# A nanobody against a DUF1971 domain from Pseudovibrio japonicus

The target is a DUF1971 domain-containing protein from Pseudovibrio japonicus: MPLLDLKLPDGVVKYSTTKEFSEGSFPKALERDHSTKPGVWGVLCVTSGSVVFHDVKLNETREIQTGEKQVILPETLHSARASKDARFFVEFYSANQEQPKGAAEEGA

The starting nanobody is: QVQLVESGGGLVQAGGSLRLSCAASGFTIGRHPTYWYRQAPGKEREWVAAIIWPFDIIEYADSVKGRFTISRDNAKNTVYLQMNSLKPEDTAVYYCYVVSLKEYWGQGTQVTVSA

This is the structural model for those sequences.
């Protein structure tokens, strides 16, 4: 299945995000195979430059350009290699188990 | 109410150690990316360390690798920064930073390293 075709399932909501990464703040560990915890989807959002994303289980690679997004499946090994000028962040999605409804004030 | 409270700063001689704490209330800190930043007088705030639970990733700025260790204790809802082999250039206010649905900063804890 092409990486571009991956979608978030119905019923997950954003609960967290990383800070925006750039040159000097890019965790080198992202370039090695790593995975998300069970029940946690990611969305890689590229705001500048490009990021080469590889999913080990699907054996698929995609270069994600500025303004594009990539769904990251739970528990799958993946890696990311950012261009020198890249800026990007990762949103995290799960079933809304940890957040009381009133604690999500982003919508106000 | 979401709150981050840093503690454990102080005055220490070069070569010494300190352990900073970032205690969270109003949310489960261990499920969110958590960062330590620092700001020395007259300088821009700089990133020091990160613990990114969803990826199980820990990373450090080059200037502190091998000397600082970030960790967490989920039972206490707290993230730590163990600082060893401290140098005068580590003198700064240290801030805990979490991004969840919003950005949250603690008020900071002062670390002063004397020669």
């Amino acid at each position: 299945m092409p990486l571009l075709d991956l979608k978030l399932p119905d019923g997950v909501v954003k609960y967290s995000t990383t800070k925006e990464f750039s040159e000097g703040s890019f965790p080198k560990a992202l370039e090695r195979d790593h995975s998300t915890k069970p029940g946690v989807w990611g969305v890689l959002c590229v705001t500048s430059g490009s990021v080469v994303f590889h999913d080990v289980k699907l054996n698929e690679t995609r270069e994600i350009q500025t303004g594009e997004k990539q769904v990251i499946l739970p528990e799958t090994l993946h890696s990311a290699r950012a261009s020198k000028d890249a800026r990007f962040f990762v949103e995290f999605y799960s079933a809304n188990q940890e957040q009381p409804k009133g604690a999500a004030e982003e919508g106000a | 109410q979401v709150q981050l409270v840093e503690s454990g700063g102080g005055l220490v001689q070069a070569g010494g150690s300190l352990r900073l704490s970032c205690a969270a209330s109003g949310f489960t800190i261990g499920r969110h990316p958590t960062y330590w930043y620092r700001q020395a007088p007259g300088k821009e705030r700089e990133w020091v360390a990160a613990i990114i639970w969803p990826f199980d990733i820990i990373e450090y700025a080059d200037s502190v690798k091998g000397r600082f260790t970030i960790s967490r204790d989920n039972a206490k809802n707290t993230v730590y920064l163990q600082m060893n082999s401290l140098k005068p250039e580590d003198t700064a206010v240290y801030y805990c930073y979490v991004v969840s649905l919003k950005e949250y900063w603690g008020q900071g804890t002062q670390v002063t390293v004397s020669a």

The site on the target takes in a strand at K14–T17, the loop after it, and a short helix at K28–L30. Beside these lies a largely hydrophobic pocket lined by L30, H34, T36, H78, V90 and F92, with K37 nearby. The target's C-terminal tail, from N96 onward, runs along one edge. Both chains are numbered sequentially, without an antibody numbering scheme.

All structures and effects here are computed, with each outcome judged by a prediction model's score for the interface and nothing measured in the lab.

## The helix rim and the strand edge

The first design carries E59→F in CDR2, and the predicted effect is strongly negative. The glutamate rests against target P27, just before the helix. With phenylalanine the model finds no reliable binding arrangement, so there are no new contacts to read. An aromatic ring beside a proline can be favorable, but this rim may lack room for one or prefer a polar group.

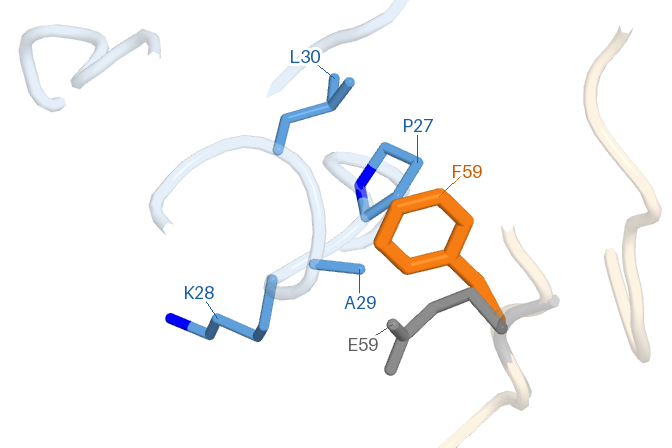
E59→F, laid onto the earlier design's pose, beside target P27, K28, A29 and L30, with the old side chain gray, the new one orange and target residues blue. Each close-up shows one of several predicted models, with close polar atoms joined by dashes; the description keeps to bonds found in a majority of the models.

With V99→T in CDR3, the modelled interface improves. Valine makes a backbone hydrogen bond to target S16 and lies against T17, T18 and K19. Threonine has nearly the same branched shape, keeps all of this, and adds a hydrogen bond to the backbone of target T17. The gain probably comes from giving that backbone a polar partner without disturbing the fit. This design becomes the running best.

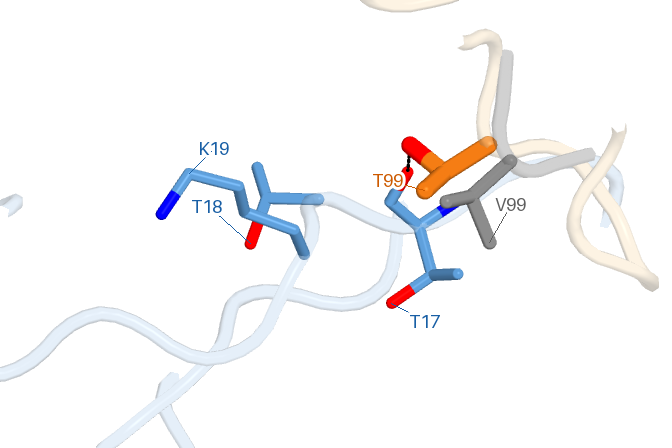
V99→T beside target T17, T18 and K19.

Y35→F, in CDR1, is predicted to be harmful. The tyrosine lies against target K19 and hydrogen-bonds to its backbone. Phenylalanine still touches K19 and also reaches target F21, but has no hydroxyl to make the bond. Binder R31 gains salt bridges to target E98 and E105, evidently without compensating. Since the substitution removes only the hydroxyl, that bond is the likely loss.

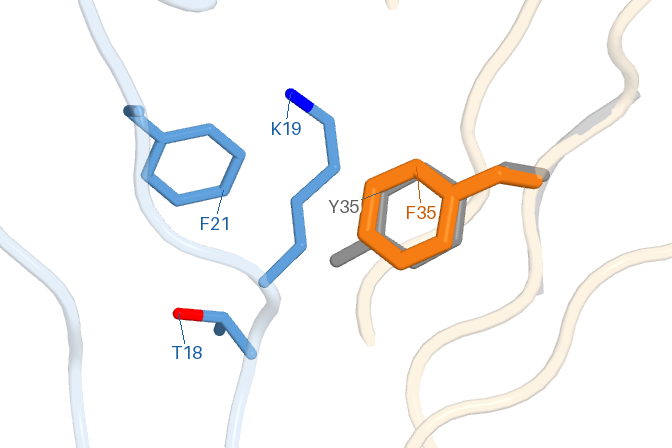
Y35→F beside target T18, K19 and F21.

## The pocket and its surroundings

F55→H, in CDR2, is predicted to destabilize the complex. Phenylalanine sits in the target pocket, touching L30, H34, T36, H78, V90 and F92. Histidine retains only H34 and T36, and the neighboring binder I57 loses target A29. A smaller, more polar ring appears to be a poor match for the greasy walls formed by target L30, V90 and F92.

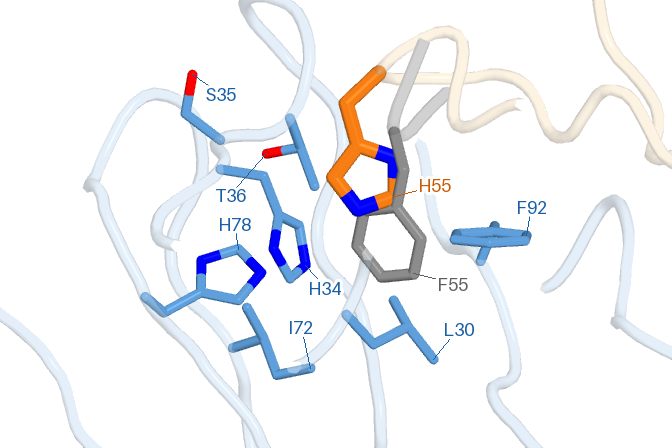
F55→H among target L30, H34, S35, T36, I72, H78 and F92.

T28→W, in CDR1, leaves the score essentially unchanged. The threonine has no consistent contact with the target, whereas tryptophan reaches Q99 and P100 in the target tail. Binder S100 also picks up a hydrogen bond to target E106. The tail is probably mobile, which could explain why touching it earns so little. The threonine stays.

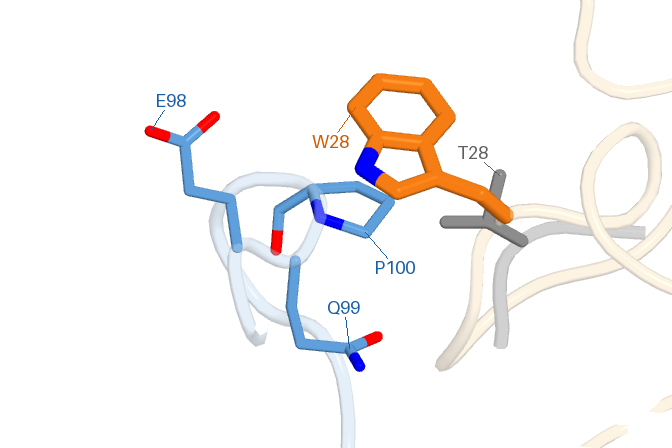
T28→W beside target E98, Q99 and P100.

Back in CDR2, I57→M is predicted to be harmless, though no improvement. Isoleucine covers target A29, L30 and H34 at the mouth of the pocket. The longer, more flexible methionine keeps all three and extends to target P27. Either hydrophobic side chain seems to cover this patch adequately, and the running best keeps isoleucine.

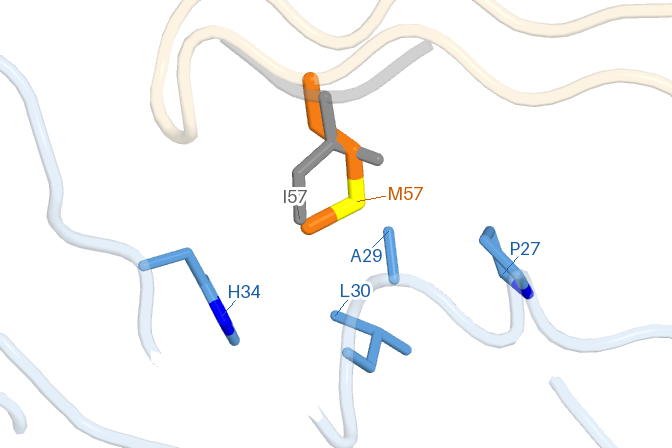
I57→M beside target P27, A29, L30 and H34.

## The K19 loop, the pocket and the strand

Y35→R makes the modelled interface deteriorate sharply. The tyrosine's packing and hydrogen bond at target K19 give way to a complex that the model cannot place with confidence. Arginine can donate hydrogen bonds, but it would bring a positive charge next to a lysine and remove the aromatic ring. Taken with the phenylalanine result, this suggests the position needs both ring and hydroxyl.

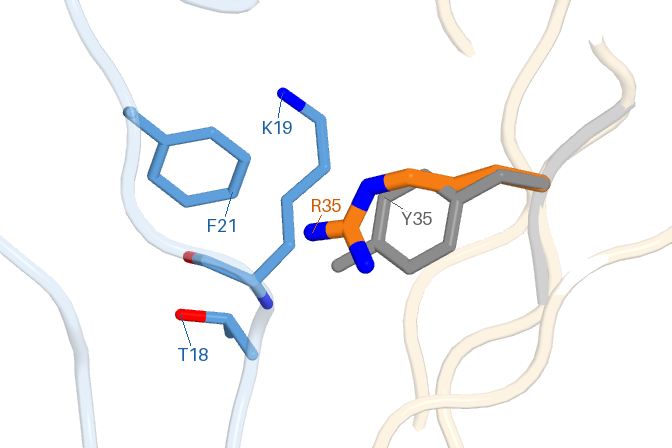
Y35→R, laid onto the earlier design's pose, beside target T18, K19 and F21.

F55→W is neither superior nor inferior by the score. Tryptophan keeps phenylalanine's packing against target L30, H34, T36, V90 and F92, adds T18, and now meets H78 through a hydrogen bond. The pocket can therefore accommodate a larger ring in the model. Compared with histidine, what both tolerated residues offer is a broad nonpolar face, which probably matters more than the extra bond. Phenylalanine is retained.

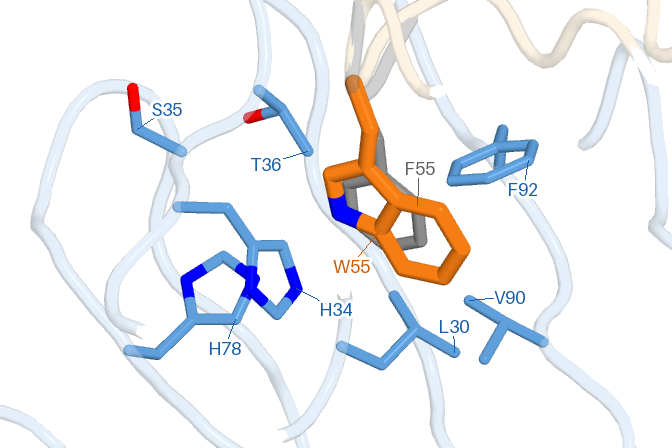
F55→W among target L30, H34, S35, T36, H78, V90 and F92.

For S100→G in CDR3, the predicted effect is neutral. Serine pairs backbone to backbone with target T17, while glycine only brushes target Y15, S16 and T17. Glycine's flexibility may loosen the pairing, but with binder T99 holding the same strand next door, the interface seems able to absorb that. The substitution is not carried forward.

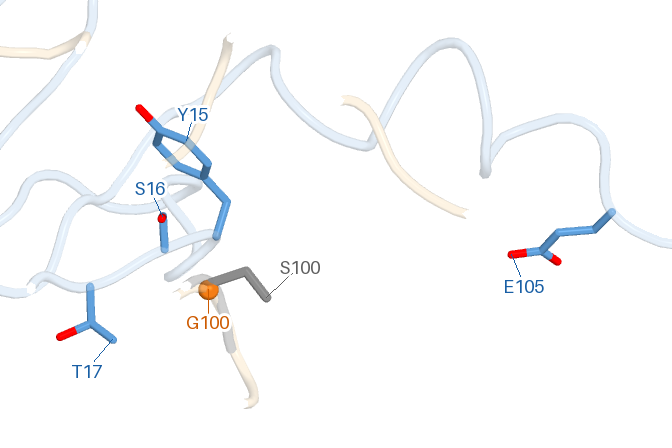
S100→G beside target Y15, S16, T17 and E105.

## Around K37 and the tail

W53→E, in CDR2, is predicted to be helpful. Tryptophan leans on target K37, and glutamate makes only glancing contact with K37 and F92. A negative charge suits the neighborhood of a lysine, but no new salt bridge appears. The new bonds are over in CDR1, where binder T28, through its backbone, and H32 hydrogen-bond to target E98, and R31 to the backbone of target N96. Removing the bulky ring may let the nanobody settle differently, although the local contacts do not explain the gain. This design, T99 included, is the new running best.

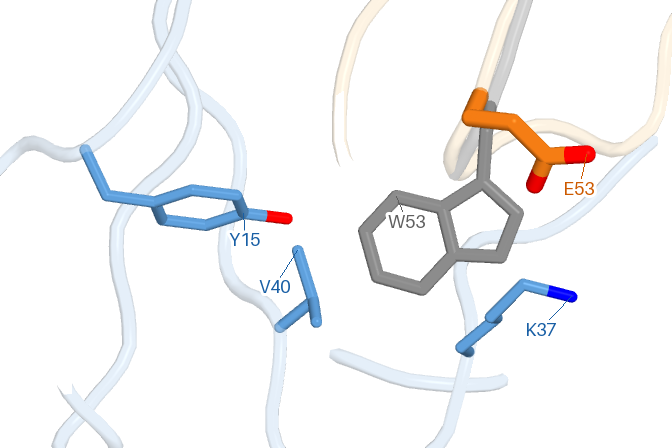
W53→E beside target Y15, K37 and V40.

R31→K, in CDR1, makes no appreciable difference to the score. Arginine lies against target Y15 and E98 and bonds to the N96 backbone. Lysine keeps the charge but only grazes target Y15, S16 and E98, and the bonds from binder T28 and H32 to E98 disappear. Losing these so cheaply argues that they were not the main benefit of E53. Arginine remains.

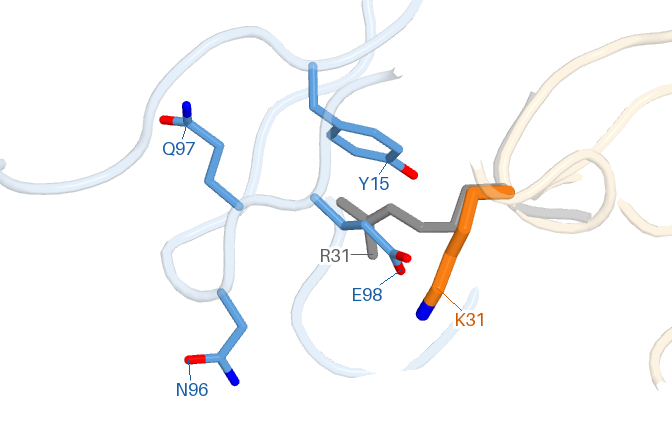
R31→K beside target Y15, N96, Q97 and E98.

With T28→Q, the modelled interface holds level. Glutamine preserves the threonine's backbone hydrogen bond to target E98, as one might expect of a bond that uses no side-chain atom, and adds packing against target E98 and Q99. As with tryptophan here, more contact with the tail brings no predicted reward, and the running best is unchanged.

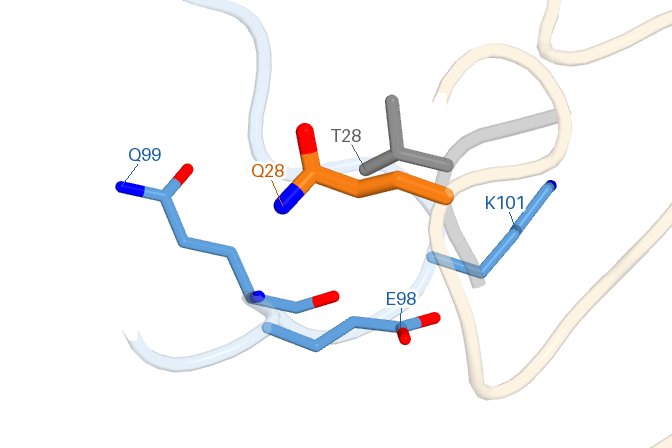
T28→Q beside target E98, Q99 and K101.

R31→T is predicted to be harmless and no more. In place of arginine's contacts with target Y15, N96 and E98, the short threonine skims Y15, S16 and Q97. Binder T28 and H32 again lose target E98, and in CDR3, T99 loses its packing on target T17 while S100 gains a backbone hydrogen bond to it. Neither length nor positive charge seems necessary at position 31. This substitution is also left behind.

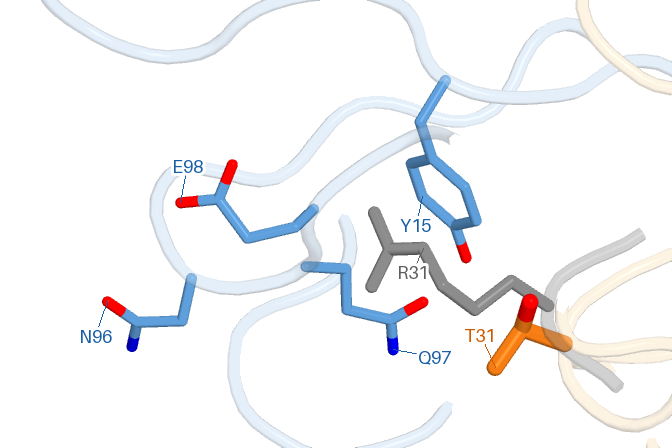
R31→T beside target Y15, N96, Q97 and E98.

## Along the strand and beside F21

S100→D is inferior to the running best by the score. Aspartate keeps serine's backbone pairing with target T17, while binder T28 and H32 lose their bonds to target E98. Those bonds vanished without penalty in other designs, so the contacts offer no clear explanation. Since glycine is tolerated, the added charge is a suspect, perhaps because the acidic end of the target tail lies close by.

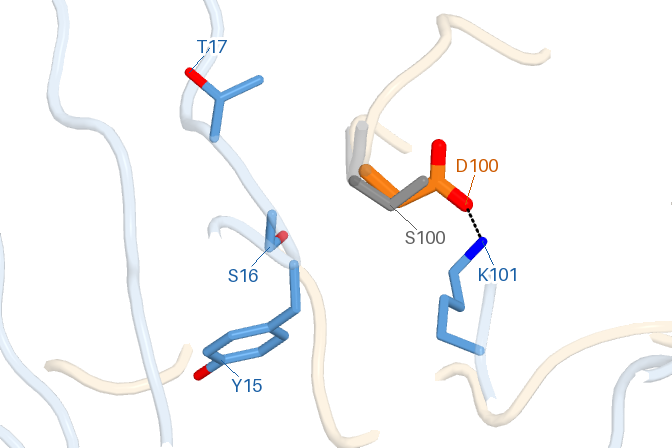
S100→D beside target Y15, S16, T17 and K101.

The predicted effect of I52→E, in CDR2, is negative. Isoleucine packs against target F21 and P27, and glutamate keeps only F21. Binder F55 also loses target H78, and binder S100 its backbone pairing with target T17. Placing a carboxylate against a nonpolar patch probably costs it water without supplying a partner. The same residue that helps at position 53 is thus unwelcome one position earlier.

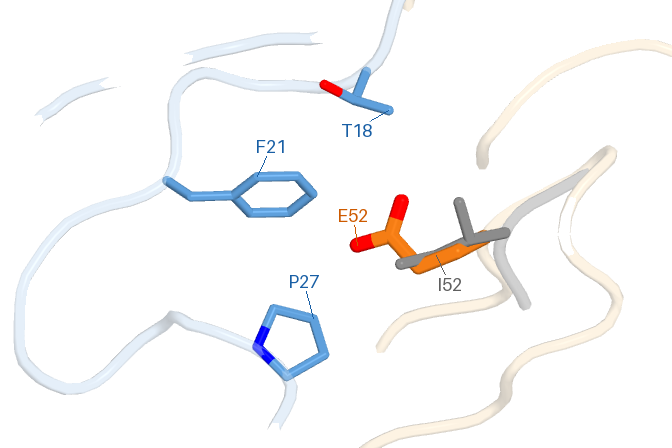
I52→E beside target T18, F21 and P27.

P33→Y, in CDR1, is predicted to destabilize the complex severely. The compact proline fits against target T17 and T18, whereas tyrosine touches T18 and F21. Several other contacts go: binder Y37 with target K19, binder I52 with target F21, and binder P54 with target T36. P54 gains a backbone hydrogen bond with target K37, but binder R72 comes close to that lysine, pairing like charges. The large ring appears to wedge the surfaces out of register, and losing proline's rigidity may contribute.

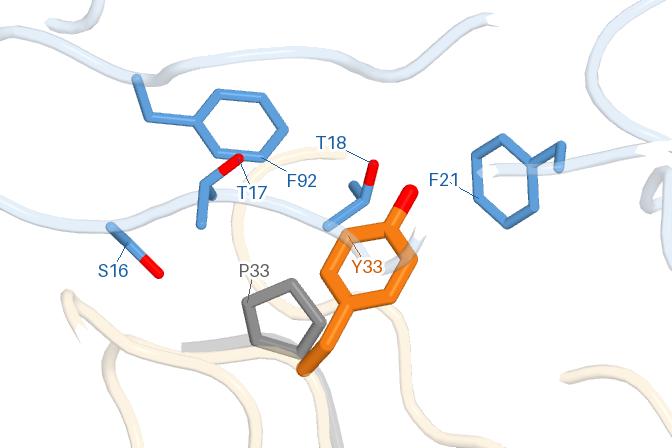
P33→Y among target S16, T17, T18, F21 and F92.

L101→R, in CDR3, has no clear predicted effect. Leucine lies against target K14 and Y15, and arginine keeps only Y15. Binder S100 gains a hydrogen bond to target E106, while the bonds from binder T28, R31 and H32 to target N96 and E98 are lost. Once more, the tail appears to exchange partners at little cost. Leucine stays.

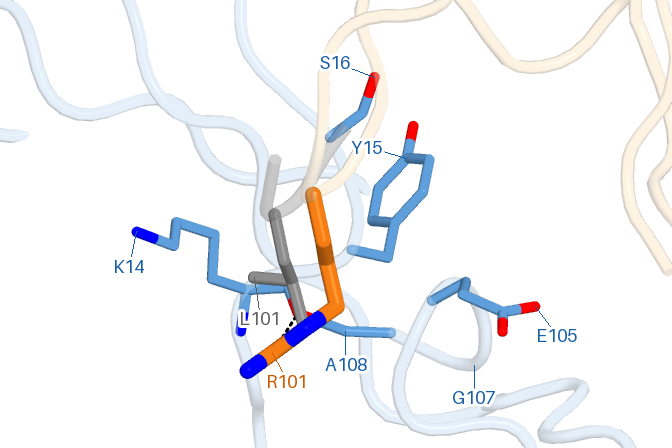
L101→R beside target K14, Y15, S16, E105, G107 and A108.

## What the target wants

The best design overall carries V99→T + W53→E. It is far superior to the starting nanobody by the score, and its interface is modelled with confidence.

Its sequence is: QVQLVESGGGLVQAGGSLRLSCAASGFTIGRHPTYWYRQAPGKEREWVAAIIEPFDIIEYADSVKGRFTISRDNAKNTVYLQMNSLKPEDTAVYYCYVTSLKEYWGQGTQVTVSA

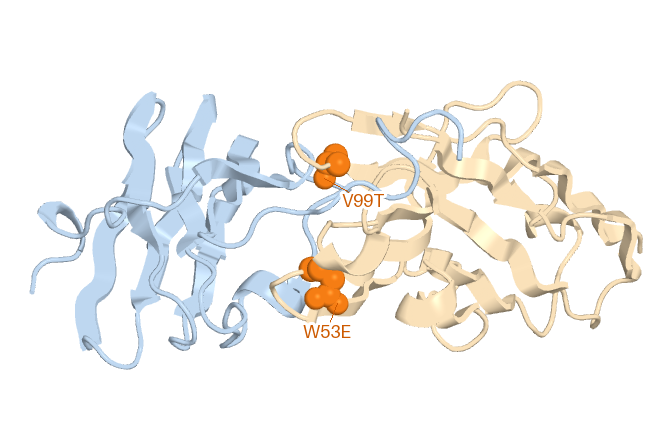
The whole final complex, with the target pale blue, the binder pale orange, and the side chains that differ from the start as orange spheres.

The predictions favor a binder that satisfies the exposed backbone of target S16–K19 and fills the adjacent pocket. Along that backbone they favor threonine at binder position 99, tyrosine with its hydroxyl at 35, and the compact proline at 33. For the pocket they favor phenylalanine or tryptophan at 55, supported by isoleucine at 52 and isoleucine or methionine at 57. Near target K37, glutamate is preferred to tryptophan at binder position 53.

The predictions disfavor a bulky ring at binder position 33, phenylalanine in place of glutamate at 59, arginine or phenylalanine at 35, histidine at 55, and an acidic side chain at 52 or 100. Binder positions 28, 31 and 101 tolerate the substitutions tried, and extra contacts with the target tail bring no dependable gain in predicted binding.